# Variants of a minibinder against a bacterial metal-dependent hydrolase

Target, a bacterial metal-dependent hydrolase: MTPTALMPPRDPFATPEAEPGGTGTTESAAADNPWPLTVATYNIHSAVGTDGRFDPERIAAVLDEIDADVIALQEVPLGGSRQANVLELLRQRTGFHAVAGPTMASAEGSYGNAVLSRYRPLASECIDLSFGSREPRGAVDADIDCHGHLLRVVATHLGLKPAERRDQIRRLLQAFDTDRAPVILLGDVNEWFVWGRTLRWLVSHFEAAPAPRTFPSRWPLFSLDRIWISPRNRLLQVDVHRTPLARLASDHLPLVAHIDG

Starting binder: FLEEYEPRVIGVVSVLAVQNPEDPNIIYLTARLIAVDKDGNKYKVLLEIMVTDEEVVIYLLFYDMDGELVVPVIELTPEELLEFLSR

All structures and binding effects described here are predicted by computation, and none has been measured.

## 1. D53H and E55A

In the starting binder, the first baseline, loop residue D53 forms a salt bridge with target K161, and E55 rests against target P162. Relative to the baseline, the double swap probably binds about the same and is not kept. The binder docks differently, with H53 hydrogen-bonding to target R166 and R197 and A55 making no lasting contact. The new bonds may offset those lost.

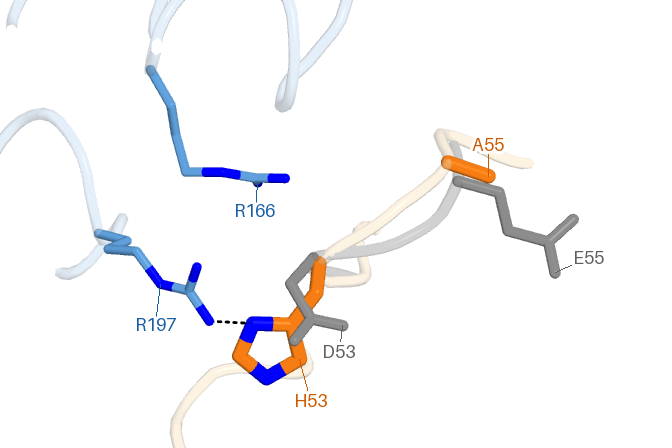
D53H and E55A near target R166 and R197, with the old binder overlaid on the new pose (old side chains gray, new orange, target residues blue). Only one of the repeated predictions is pictured each time, with dashes for its possible hydrogen bonds; only those that persist from model to model count as bonds in the text.

## 2. L69P

Binder loop residue L69 lies against target P8. The L69P mutant wins on predicted affinity by a wide margin and becomes the baseline. P69 touches both M7 and P8, and binder Y63 and D66 gain contacts with target R10, although some contacts elsewhere disappear. Proline restricts the backbone and may shape this loop to fit the target's N-terminal segment.

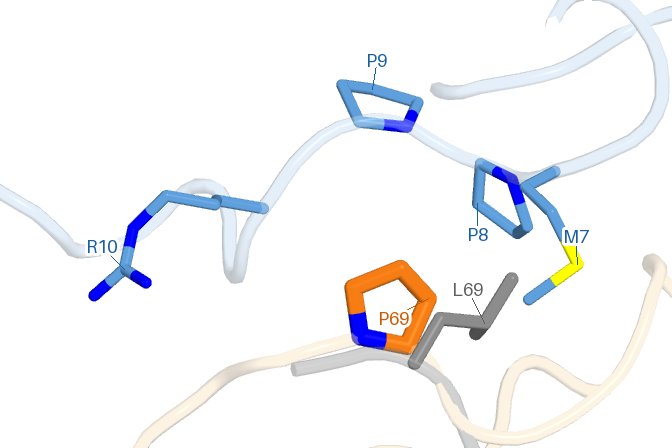
L69P beside target M7, P8, P9 and R10.

## 3. Y28F and V71A

Binder Y28, on strand 2, sits against target W192, F193 and F222, while loop residue V71 grazes target M7 and P8. The binder with both swaps is predicted to outbind the baseline and replaces it. Both positions keep their partners. The aromatic patch may prefer a ring without a hydroxyl, but neither swap is tested alone.

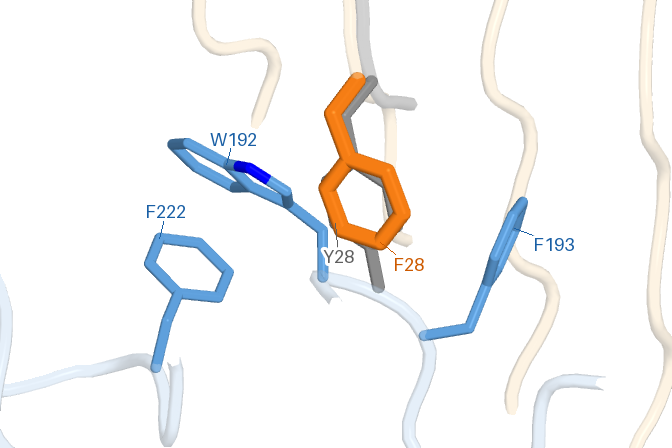
Y28F with target W192, F193 and F222.

## 4. E48F and V73Y

Binder E48, on strand 3, contacts target F193 and V194 and hydrogen-bonds to the V194 backbone. Loop residue V73 meets target W195 and R200. Relative to the baseline, this mutant probably binds far worse and is dropped. The pose changes, and neither new ring holds a contact, suggesting that the added bulk or the missing hydrogen bond disrupts docking.

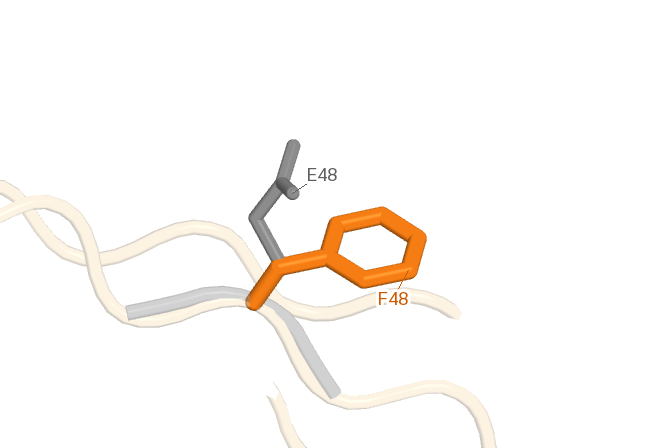
E48F, with the old binder overlaid on the new pose and no target residue close enough to draw.

## 5. F28S

Binder F28 lies against the rings of target W192, F193 and F222. Against the baseline, F28S loses heavily on predicted affinity, so phenylalanine stays. Serine only brushes W192 and is probably too small and polar to cover this hydrophobic surface.

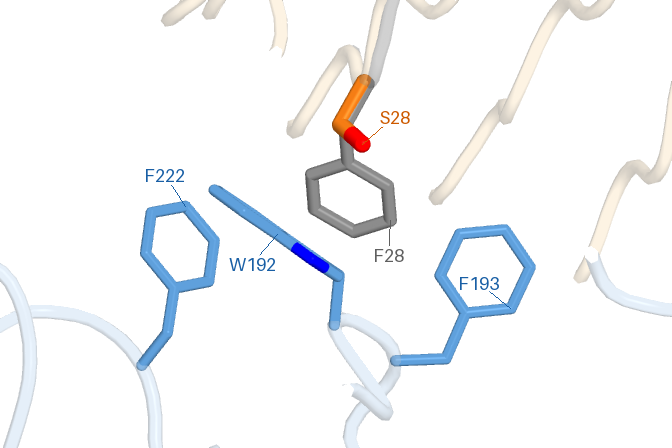
F28S with target W192, F193 and F222.

## 6. Y63L and D66I

Binder Y63, on strand 4, contacts target R10 and D11, and the loop backbone at D66 hydrogen-bonds to R10. The binder with both swaps is expected to roughly match the baseline, which stands. L63 settles against target P12 and F13, while I66 only skims R10. New nonpolar packing may compensate for the lost contacts.

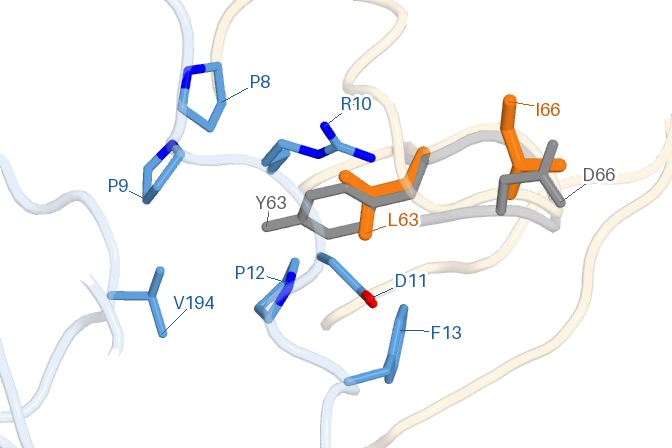
Y63L and D66I with target P8 through F13 and V194.

## 7. D53T and V73R

In the binder's loops, D53 pairs with target K161, and V73 touches target W195 and R200. Relative to the baseline, these swaps probably bind far worse and are discarded. In a different pose, the T53 backbone bonds to target R166 and R73 has no stable partner. Repulsion between R73 and target R200 is plausible, though the swaps are not separated.

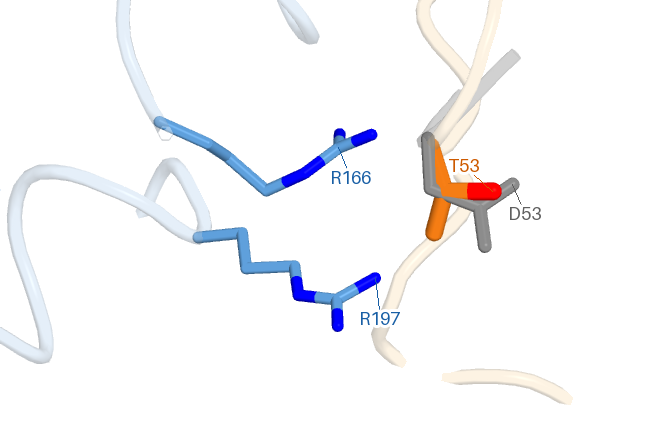
D53T near target R166 and R197, with the old binder overlaid on the new pose.

## 8. E22K and E48L

Binder loop residue E22 touches target L160 and lies near the like-charged target E75. Binder E48 contacts target F193 and bonds to the V194 backbone. Against the baseline, the mutant loses heavily on predicted affinity and is not kept. No reliable pose emerges, so contacts cannot explain the result.

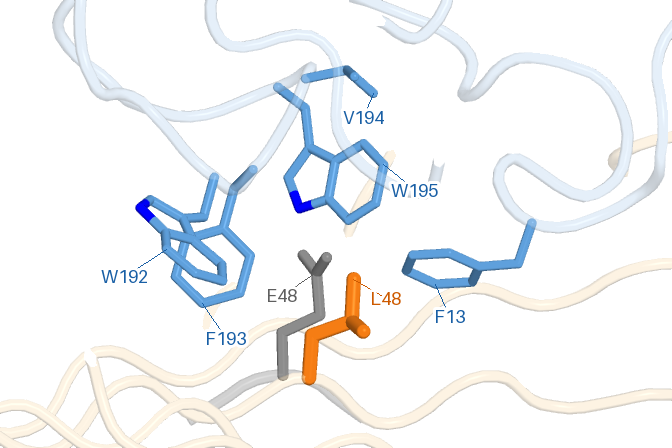
E48L with target F13 and W192 through W195.

## 9. E48L

Here the only position changed is binder E48, the partner of target F193 and V194. The binder with E48L is predicted to fall far short of the baseline, so glutamate stays. Leucine still touches F193 but cannot hydrogen-bond to V194, and binder L46 also loses its contact with V194. Glutamate probably anchors this largely hydrophobic target loop through its backbone. Its removal could suffice to explain mutant 8.

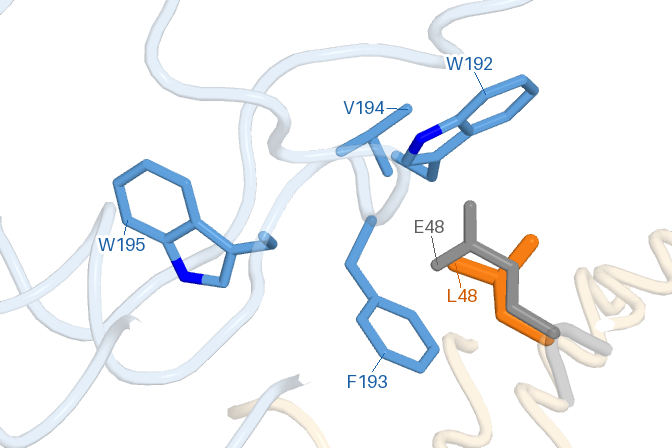
E48L with target W192, F193, V194 and W195.

## 10. E55F and Y63K

In the current baseline, binder loop residue E55 bonds to the target A163 backbone and forms a salt bridge with R166. Binder Y63 lies along target R10 and D11. The double mutant probably binds far worse and is set aside. The pose shifts, F55 just reaches target P162, and K63 holds no contact. Removing an acid and adding a base may both be unfavorable near target arginines.

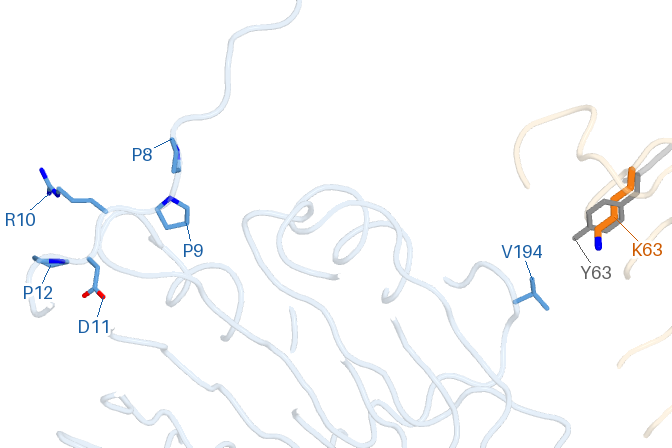
Y63K with target P8 through P12 and V194.

## 11. E68Y

Binder loop residue E68 forms a salt bridge with target R10 but also sits near the acidic target E17. Against the baseline, E68Y roughly ties on predicted affinity and is not adopted. Tyrosine still lies against R10. Relief from E17 repulsion may balance the lost salt bridge.

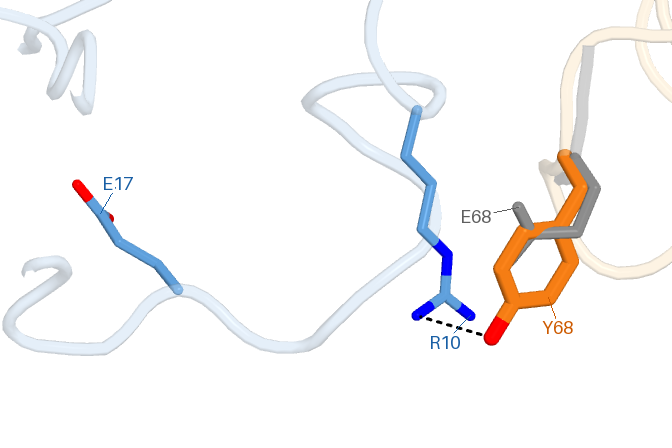
E68Y with target R10 and E17.

## 12. R32M and D66Y

Binder R32, on strand 2, rests on target F13, and D66 bonds through its backbone to target R10. The binder with both swaps is expected to be about level with the baseline, which is retained. M32 only grazes target D11 and F13, while Y66 keeps the backbone bond. Gains elsewhere, including a salt bridge from binder K44 to target D11, may cover the lost packing.

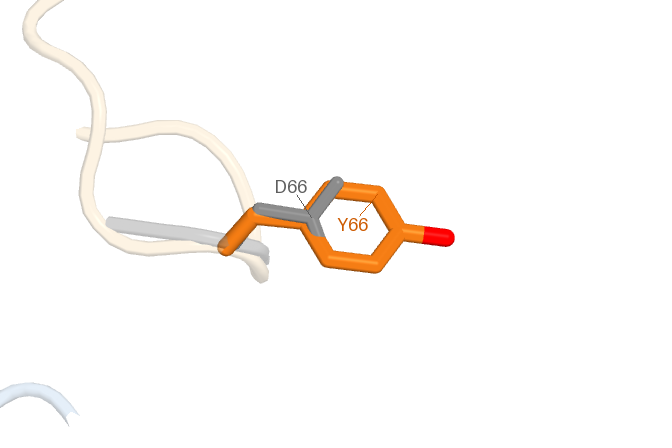
D66Y, with no target residue close enough to draw.

## 13. D23E, R32K and E48L

Binder loop residue D23 lightly touches target L160 and K161, R32 meets target F13, and E48 bonds to target V194. Relative to the baseline, the triple mutant probably binds far worse and is dropped. It has no dependable pose. E48L alone could account for the loss, so little can be said of the other swaps.

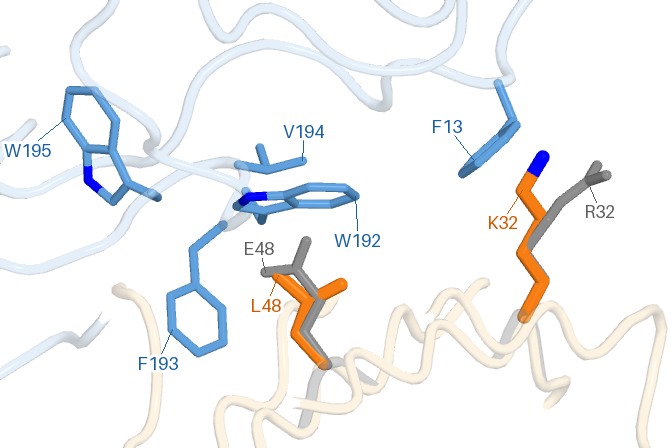
E48L and R32K overlaid on the earlier pose, with target F13 and W192 through W195.

## 14. D53E

Binder D53 forms a salt bridge with target K161. Against the baseline, D53E about ties on modelled affinity, and aspartate stays. E53 keeps the bridge, and binder E54 also pairs with K161. A flexible lysine can probably accommodate either length of acid.

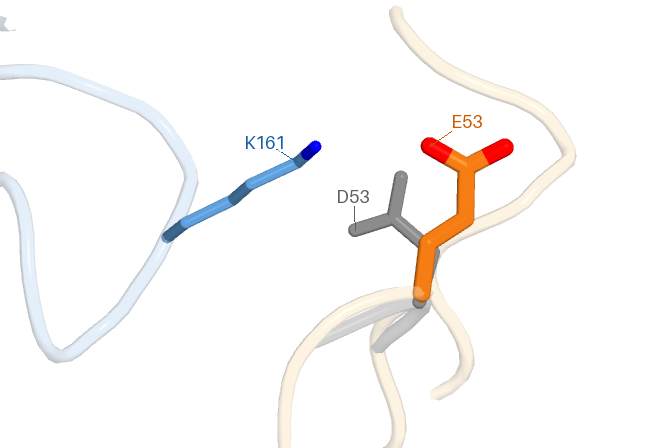
D53E with target K161.

## 15. V57L and Y63K

On binder strand 4, V57 contacts target P162 and F193, and Y63 contacts target R10 and D11. The binder with both swaps is predicted to underperform the baseline and is not kept. L57 retains its partners and K63 bonds to the target backbone at P9 and R10, but binder G67 loses its backbone bond to D11. Both mutants carrying K63 fare worse, hinting that lysine suits this site poorly, although neither isolates it.

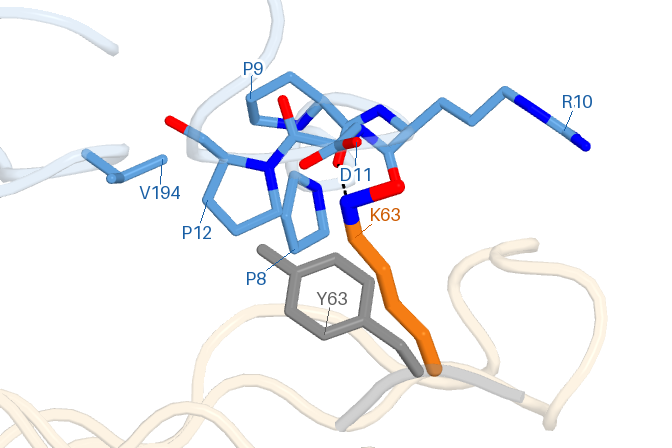
Y63K with target P8 through P12 and V194.

## 16. P21K, K44R and E75R

Binder loop residue P21 brushes target W192 and F215, and K44, on strand 3, brushes target D11. Binder E75, on strand 5, forms a salt bridge with target R197. Relative to the baseline, this mutant probably binds far worse and is discarded. It docks differently, with no persistent contact from any new residue. Charge reversal opposite R197 is one possible cause.

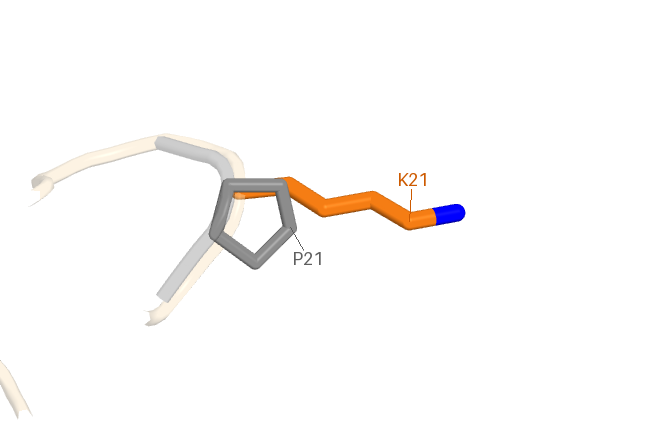
P21K, with the old binder overlaid on the new pose and no target residue close enough to draw.

## 17. T30R, G67I and A71V

Binder T30, on strand 2, has no stable target contact. Loop residue G67 shares a backbone hydrogen bond with target D11, and A71 skims target M7 and P8. Against the baseline, the mutant wins on predicted affinity, and all three swaps are kept. R30 reaches target F13 and F222 and bonds to the W192 backbone. I67 keeps its backbone bond and adds packing against target R10, D11 and A14, while V71 remains peripheral. The longer side chains at 30 and 67 plausibly fill unused space, though no swap is isolated.

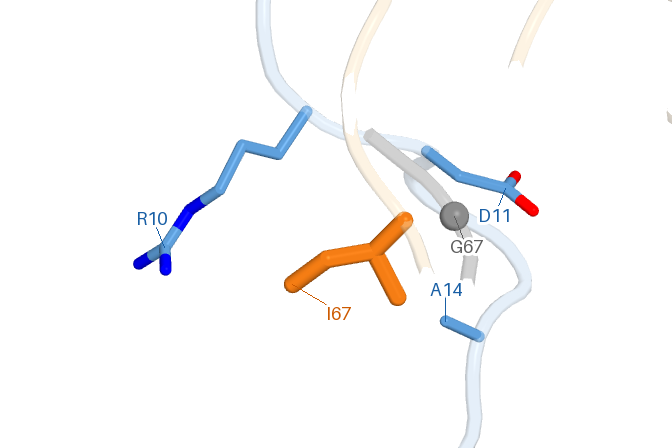
G67I with target R10, D11 and A14.

## What the target wants from a binder

The best design is mutant 17, which differs from the start by Y28F, T30R, G67I and L69P and is predicted to bind far better.

Final binder: FLEEYEPRVIGVVSVLAVQNPEDPNIIFLRARLIAVDKDGNKYKVLLEIMVTDEEVVIYLLFYDMDIEPVVPVIELTPEELLEFLSR

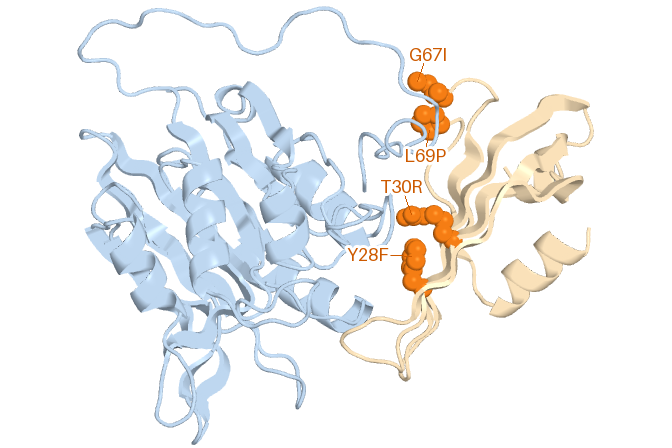
The final complex, with the target pale blue, the binder pale orange and the side chains changed from the start as orange spheres.

The predictions favor a binder that covers the target's aromatic W192, F193 and F222 while hydrogen-bonding to the nearby backbone. Single swaps give the clearest support to an aromatic ring at binder position 28, glutamate at 48 for the target V194 backbone, and proline at 69 against target M7 and P8. Arginine at 30 and isoleucine at 67 are favored as part of a group.

Acidic binder residues at 53, 55 and 75 complement target K161, R166 and R197, although 53 and 55 can change together with little predicted cost in the starting binder. Positions 32, 66 and 68 tolerate some variation. The predictions argue against a small polar residue at 28 or a hydrophobic replacement at 48. Less certainly, because the evidence comes from combined swaps, they also disfavor bulky residues at 73 and positive charge at 63 or 75.